# Editing a minibinder against the transcription elongation factor GreAB

The target was the transcription elongation factor GreAB from Sphingomonadales, or possibly one domain of it. The site combined a largely hydrophobic helical surface with a neighbouring stretch of strand and loop.

Target sequence: METISQAALAESLSGIWSALHDDAPFAISDGELHYLRGIALSLDDDIVSHMLLKKIRLAEVHDAGSLASVVTMNSFVEYRFDGGEKRFRQLVHPTSSNAGYGLSVGSLEGAGLLAMRSGQTILWPNAHGTLADLHVLHVESRAGPGVGRRHIADGGNV

Starting binder, a helical design of 64 residues: MRKYSTLDEAFEAVFELLGTASPYSAALAKELLYAYFNKQGEEFRKLSRDEKIKKVEEFIERAR

Predicted starting complex, target first:
């Protein structure tokens, strides 16, 4: 009974949050859409689950090739949250064994980063229930073998 | 009964359930309401103090 009320409340709270961000330029890869929905539906925390589902619903769906500046699974993200120091984390699956940079997409903060673009700011709840600015400074994709520091940024003159 | 917006339904559900909400959910609800009215900003800022109070009371009453 109380658990049902908490889920209904989470749906309503996330609905209000969604209305606040109805024009936000979120983006998600069509290849990750089912995967991310599955993660969201599996989460025990009703607030995080419903917030993530609303964010996925708001997002424009794109081919993966056009998402270089968008936070996707396994992205390294430089960001600020709640007016603090810059943070640097890698967005990972909730069951991943992560030391160091790993931040679960099933965590409140990790769910906040998903689908954001470099330079974007949104309002997102912190651990105390206060809405705070979540600002993405830079997104770095870690896709496939051979990706790393060998990328040469000289394509601009071609 | 007249239902004109999913958002109105969401606010009604929040206020109906607020009495049994966890402290976290109650805090978040207040933050979301404040942020929503601030997004209305220009329209809301033009209201007199009494009109602002009335608008908030109407919203709470609708949620009951």
């Amino acid at each position: 009974m109380e658990t049902i009320s908490q889920a209904a409340l989470a749906e309503s709270l996330s609905g209000i949050w969604s209305a606040l961000h109805d024009d936000a330029p979120f983006a998600i890869s069509d290849g990750e859409l089912h995967y991310l929905r599955g993660i969201a539906l599996s989460l025990d925390d009703d607030i995080v689950s419903h917030m993530l589902l609303k964010k996925i619903r708001l997002a424009e769906v794109h081919d993966a090739g056009s998402l270089a500046s968008v936070v996707t699974m396994n992205s390294f993200v430089e960001y600020r949250f709640d007016g603090g120091e810059k943070r640097f984390r890698q967005l990972v699956h909730p069951t991943s064994s992560n030391a160091g940079y790993g931040l679960s997409v099933g965590s409140l903060e990790g769910a906040g980063l998903l689908a954001m673009r470099s330079g974007q700011t949104i309002l997102w709840p912190n651990a105390h229930g206060t809405l705070a600015d979540l600002h993405v400074l830079h997104v770095e994709s870690r896709a496939g073998p051979g990706v790393g520091r060998r990328h040469i940024a000289d394509g601009g003159n071609v | 009964m007249r239902k004109y917006s999913t958002l109105d339904e969401a606010f009604e559900a929040v206020f109906e359930l607020l009495g049994t909400a966890s402290p976290y959910s109650a805090a978040l609800a207040k933050e979301l309401l404040y942020a929503y009215f601030n997004k209305q900003g220009e329209e809301f800022r033009k209201l007199s103090r009494d009109e602002k109070i009335k608008k908030v009371e109407e919203f709470i009453e609708r949620a009951r």

At the start, the binder's first helix lay against the target's L9, S12, L13, I16 and A19. Its second helix shared some of that surface and also reached the target's W17, L20, D22 and the stretch from P125 to L131.

All structures and outcomes here came from computer prediction, so real binding may differ. Each step edited the best design so far and was compared with it, and edited positions always belong to the binder.

1. The first step changed E to S at position 31 and G to D at position 41. E31 had rested on the target's T130 and L131 and hydrogen-bonded to the L131 backbone, while G41, in a loop, had no lasting contact. The predicted verdict was an improved binder, and both edits were kept. S31 made the same contacts, suggesting that a long acidic side chain was unnecessary, though neither edit was tested alone.

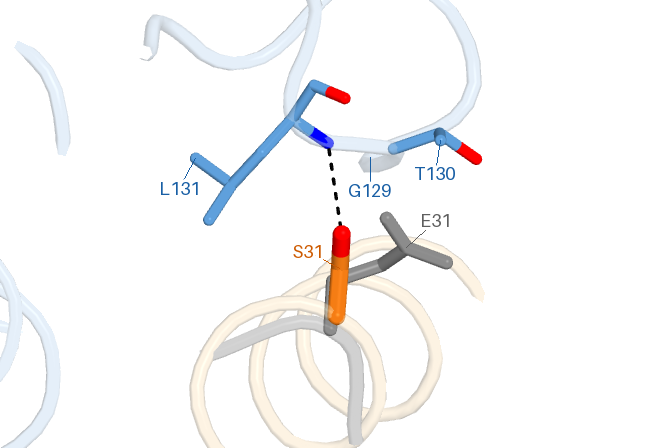
E to S at position 31, with the old side chain in gray, the new one in orange and the target's G129, T130 and L131 in blue. Only one of the repeated predictions is pictured each time, with dashes for its possible hydrogen bonds; the text counts only contacts that most of the models share.

2. Next came M to S at position 1 and L to F at position 18, in the first helix. Neither old residue had a stable hold on the target. The pair was predicted to enhance affinity and was carried forward. The new residues had no such hold either, and small changes elsewhere, such as the binder's A35 meeting the target's L20, offered no clear explanation.

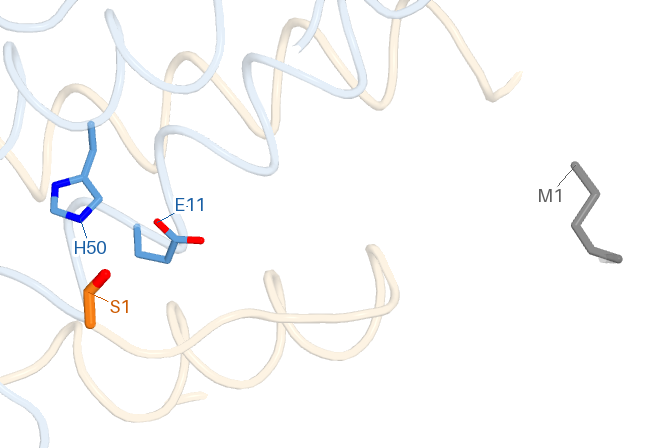
M to S at position 1 near the target's E11 and H50, with the old binder overlaid on the new pose.

3. S to E at position 25 replaced a second-helix serine that only grazed the target's L9, L13 and I47. Carrying this edit, the binder was expected to bind worse than the best design so far. E25 leaned on the target's L9, but the binder's L7 and F11 lost the target's I16. A larger, charged side chain probably fitted poorly on this hydrophobic patch.

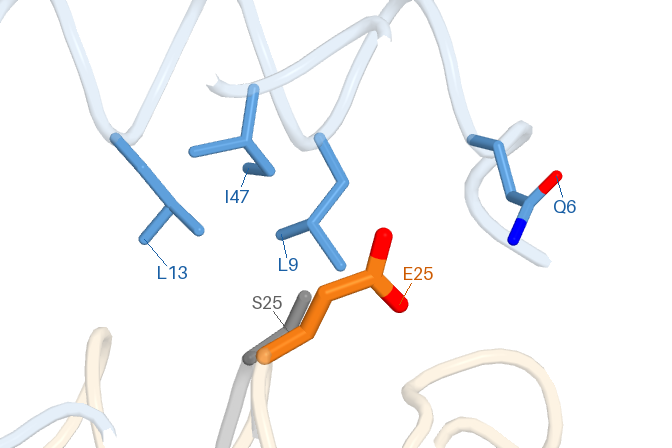
S to E at position 25, beside the target's Q6, L9, L13 and I47.

4. This step paired L to I at position 7 with Y to L at position 24. L7 had touched the target's I16 and A19, while Y24 lay along A127, H128 and G129 and hydrogen-bonded to the N126 backbone. When binding was computed, the pair hurt it. I7 kept only the target's I16, and L24 only H128 and G129, so lost coverage at either position may have been responsible.

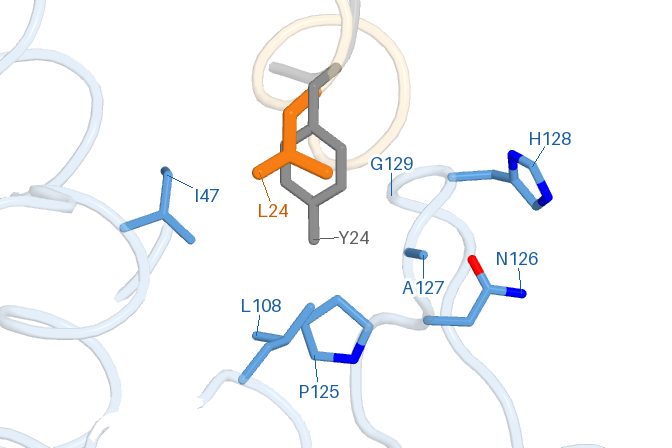
Y to L at position 24, with the target's I47, L108 and P125 through G129.

5. Three second-helix edits came together: L to E at position 28, S to Y at position 31 and L to Q at position 32. On the target, L28 had touched L13, I47, P125 and G129; S31 had met T130 and L131; and L32 had covered L13, I16, W17 and L131. With these edits, the modelled complex seemed far more loosely bound, and the binder could not be placed reliably. Polar replacements for two leucines on a hydrophobic surface were a likely cause, although the bulky tyrosine may have contributed.

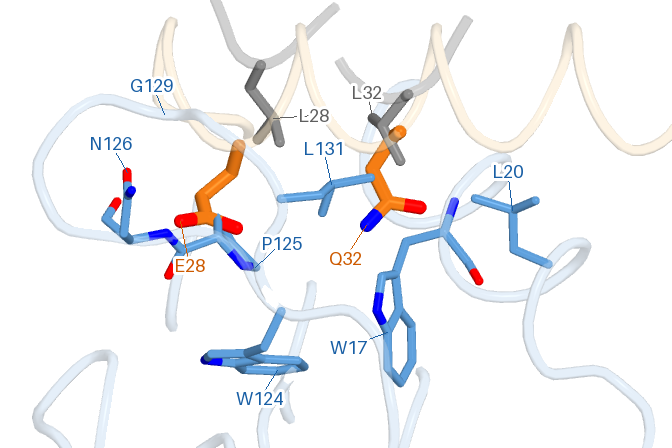
L to E at position 28 and L to Q at position 32, overlaid on the earlier pose near the target's W17, L20, P125 and L131.

6. Y to F at position 24 removed the hydroxyl from the tyrosine that lay on the target's loop and bonded to its N126 backbone. The predicted verdict was an equivalent binder, so the edit was not adopted. F24 lost the hydrogen bond but stayed on the target's A127, H128 and G129 and added I47 and L108. The bond appeared dispensable, perhaps because hydrophobic contact made up for it.

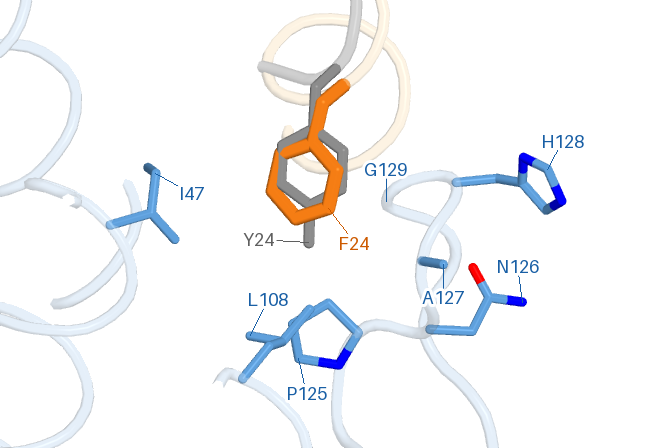
Y to F at position 24, among the target's I47, L108 and P125 through G129.

7. The edits here were L to I at position 17 and A to P at position 29. L17 had sat against the target's A8 and L9, and A29 had brushed L13. The pair was predicted to reduce affinity sharply, and no trustworthy arrangement emerged. Proline lacks the backbone hydrogen that a helix relies on and may have distorted the second helix, but its effect was not separated from the isoleucine's.

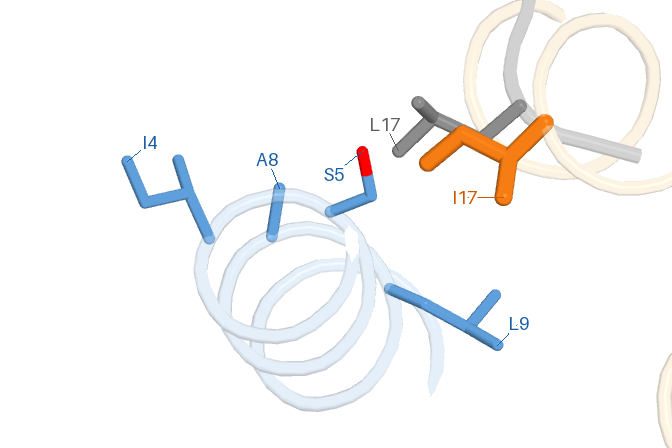
L to I at position 17, beside the target's I4, S5, A8 and L9.

8. A to V at position 21 came with Y to Q at position 24. A21, in a binder loop, had lightly touched the target's L9, while Y24 had followed N126 through G129. Carrying both, the binder was expected to bind far worse than the best design so far, and its placement was uncertain. Trading an aromatic ring for a flexible polar side chain was a plausible cause, as was crowding by the valine.

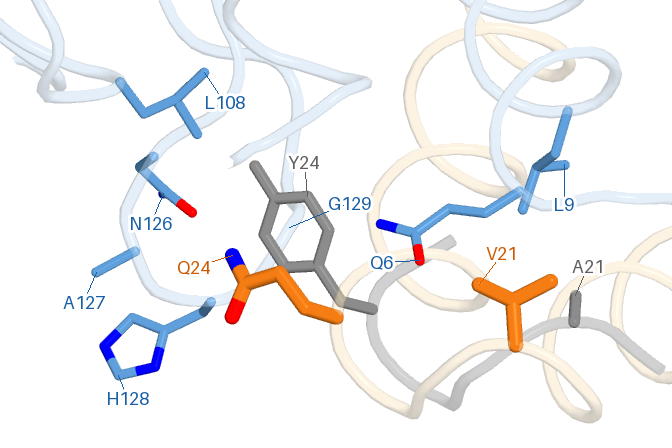
Y to Q at position 24 and A to V at position 21, near the target's L9, L108 and N126 through G129.

9. This step combined L to G at position 28, L to F at position 32 and A to W at position 35. The leucines had covered target residues including L13, I16, W17 and I47, and A35 had met L20. In the computed evaluation, the edits hurt binding badly and left no dependable picture of the complex. Glycine may have opened a cavity and weakened the helix, while the large rings may have lacked room.

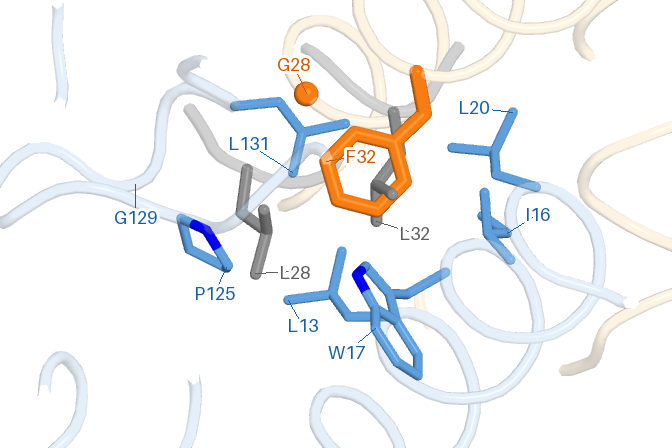
L to F at position 32 and L to G at position 28, with the target's L13, I16, W17, P125 and L131.

10. I to L at position 60 altered a fourth-helix residue with no regular target contact. With this edit, the modelled complex seemed more tightly bound, and the variant became the best design so far. L60 also stayed off the target, so contacts did not explain the gain. Leucine generally suits helices better than isoleucine and might have steadied the binder's own fold.

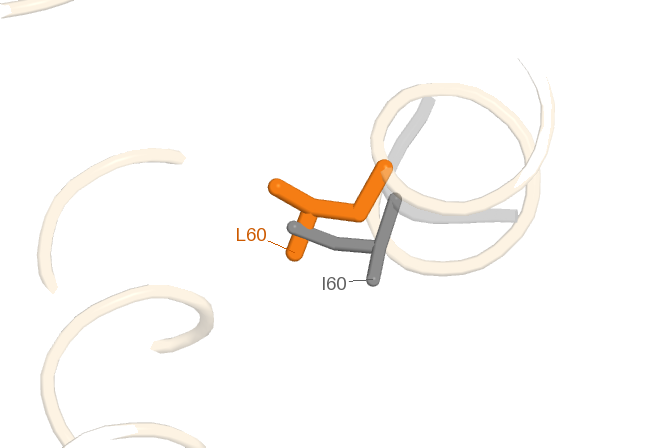
I to L at position 60, with no target residue close enough to draw.

11. A to Y at position 63 put a large ring near the end of the fourth helix, where alanine had made no consistent target contact. The predicted verdict was an impaired binder, and the edit was set aside. Y63 made no consistent contact either, leaving the decline unexplained.

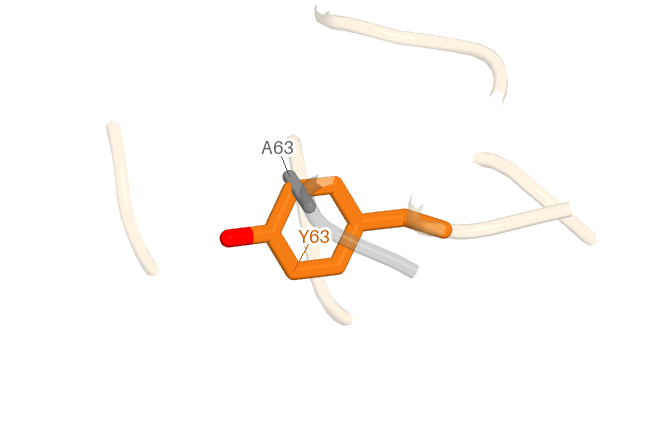
A to Y at position 63, with the old binder overlaid on the new pose and no target residue nearby.

12. This step made Y to F at position 24, F to V at position 59 and A to Y at position 63. Y24 had touched the target's I47 and N126 through G129, while the two fourth-helix residues had no lasting contact. The set was predicted to enhance affinity, and all three edits were kept. F24 gave up the hydrogen bond to the target's N126 and reached L108; V59 and Y63 stayed off the interface. F24 alone had been neutral and Y63 alone unfavorable, so the valine or an interplay among the edits may have mattered, but V59 was never tried by itself.

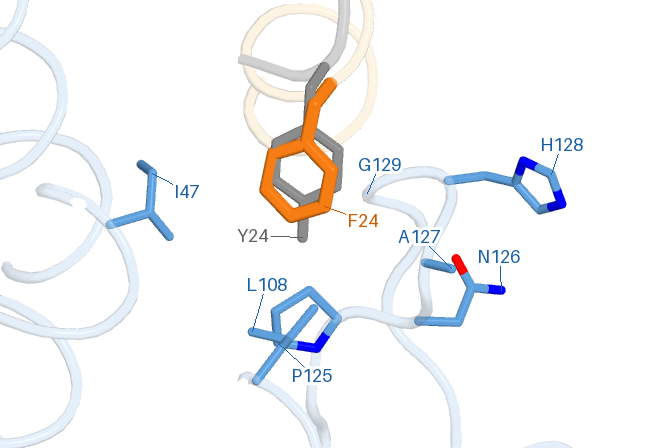
Y to F at position 24, beside the target's I47, L108 and P125 through G129.

13. V to G at position 14 was paired with Y to F at position 36. V14 had rested on the target's S12 and L13, and Y36 on L20. Carrying these edits, the binder was expected to bind worse than the best design so far. G14 made only a backbone hydrogen bond to the target's S12, while F36 spread over I16, A19 and L20. Losing valine's hydrophobic bulk perhaps outweighed that wider contact, though the edits were not separated.

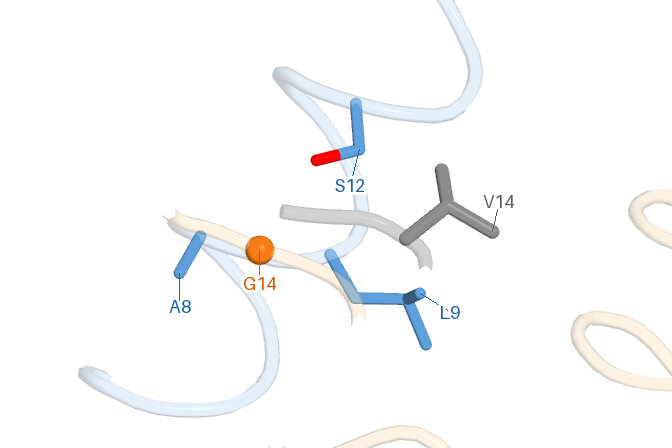
V to G at position 14 near the target's A8, L9 and S12, with the old binder overlaid on the new pose.

14. N to K at position 38 added a positive charge to the second helix, where asparagine had no stable target contact. When binding was computed, this edit hurt it greatly. K38 found no target partner, but the binder shifted: its L7 left the target's I16 and A19, its A10 left S12, and its Y36 and V59 moved onto I16. The effect seemed indirect, and the contacts did not show why lysine prompted it.

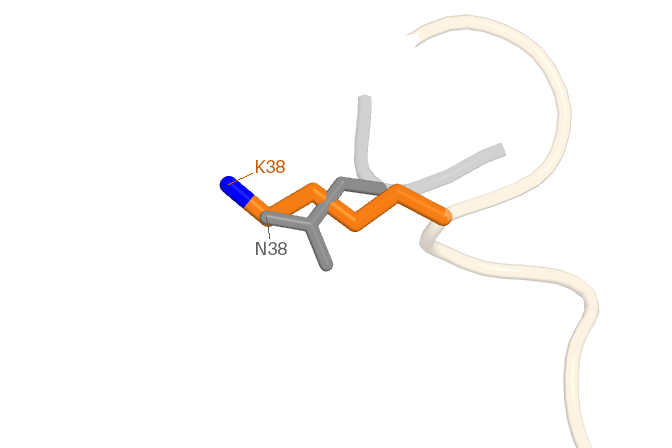
N to K at position 38, with no target residue close enough to draw.

15. S to E at position 25 came with E to P at position 42. S25 had skimmed the target's L9, L13 and I47, while E42, in the third helix, had no regular contact. With the pair, the modelled complex seemed more loosely bound. E25 touched the target's L9 and hydrogen-bonded to Q6, but the binder moved and its L7 and A10 lost their contacts. The likeness to step 3 suggested a role for glutamate without excluding proline.

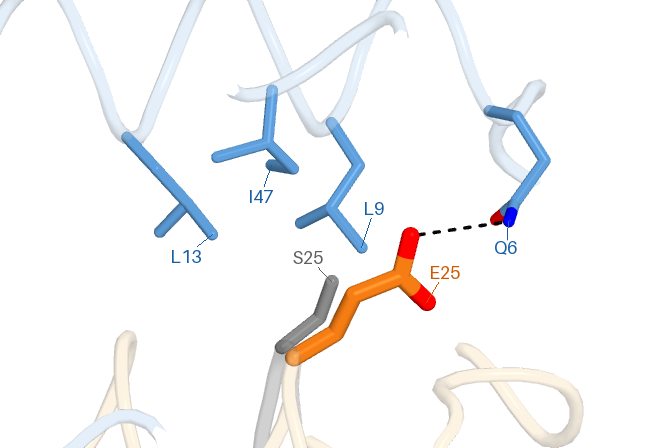
S to E at position 25, near the target's Q6, L9, L13 and I47.

16. The edits were F to P at position 11, S to E at position 25 and Q to F at position 40. F11 had lain on the target's I16, S25 had grazed L9, L13 and I47, and Q40 had no lasting contact. The predicted verdict was an impaired binder. P11 still met the target's I16, E25 met L9 and F40 reached A19, but the binder's L7, A10 and L28 lost the target's A19, S12 and L13, respectively. Either glutamate or a proline within the first helix could have disturbed the fit.

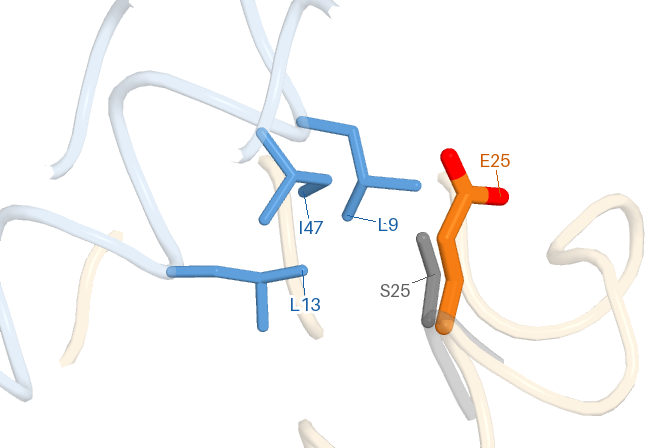
S to E at position 25, beside the target's L9, L13 and I47.

17. S to E at position 25 was then tried alone on the updated design, replacing serine's light contact with the target's L9, L13 and I47. It was predicted to reduce affinity sharply. E25 hydrogen-bonded to the target's Q6 and pressed on L9 and I47, while the binder's L7 and A10 again came away. Accommodating glutamate apparently cost more along the first helix than its own contacts repaid.

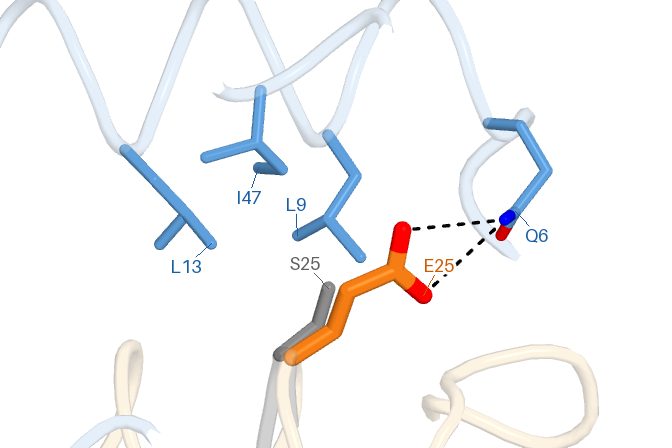
S to E at position 25, among the target's Q6, L9, L13 and I47.

18. T to V at position 6, in the first helix, came with N to K at position 38. Neither old residue had consistently touched the target. Carrying both edits, the binder was expected to bind far worse than the best design so far. The new residues stayed off the target, and the binder's L7 and A10 lost the same contacts as in step 14. Lysine alone had done similar harm, making it the likelier cause.

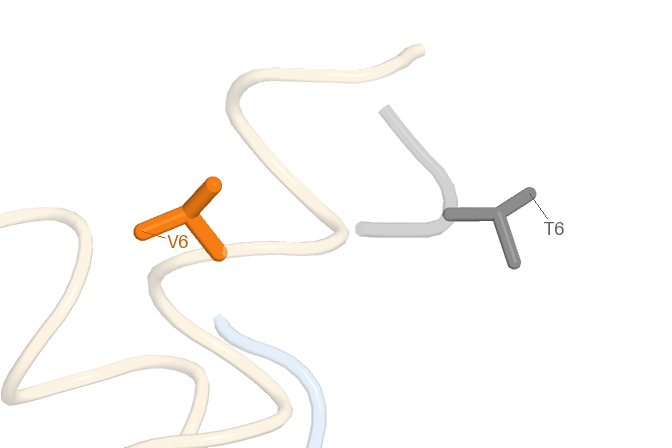
T to V at position 6, with the old binder overlaid on the new pose and no target residue nearby.

The best design overall came from step 12. It was predicted to bind far better than the start, with a confidently modelled interface, and its new residues were S1, F18, F24, S31, D41, V59, L60 and Y63.

Final sequence: SRKYSTLDEAFEAVFELFGTASPFSAALAKSLLYAYFNKQDEEFRKLSRDEKIKKVEEVLERYR

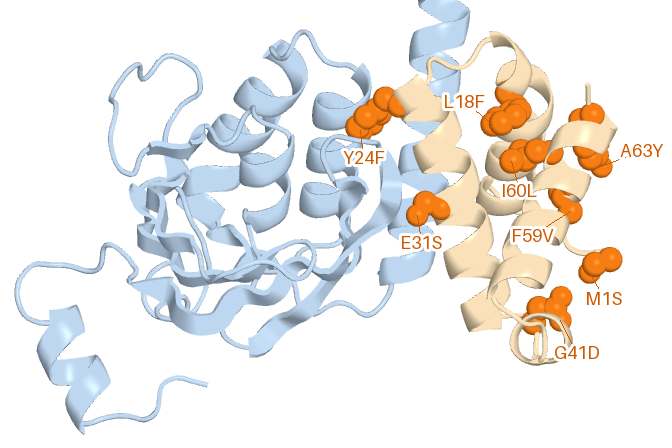
The final complex, with the target in pale blue, the binder in pale orange and side chains that differ from the start as orange spheres.

For this target, the predictions favored a hydrophobic face built from two helices. On the binder's first helix, L7, A10, F11, V14 and L17 followed the target's helix from A8 to A19. On the second, L28 and L32 bridged the target's L13 and L131, with L28 also hydrogen-bonding backbone to backbone with the target's G129. The binder's A35, Y36 and K39 gathered around the target's L20.

Position 24 fared best with an aromatic ring against the target's loop, with or without a hydroxyl. Serine sufficed at position 31 to bond to the target's L131 backbone, and it was preferred to glutamate at position 25. Positions off the interface mattered too, with leucine favored at 60 and asparagine over lysine at 38.

The predictions argued most directly against E25 and K38 in the binder. With less certainty, because those edits came in groups, they also disfavored proline or glycine within the two contacting helices and polar replacements for the leucines at positions 28 and 32. New contacts were generally a poor trade when they came with the first helix losing its hold on the target's S12, I16 and A19.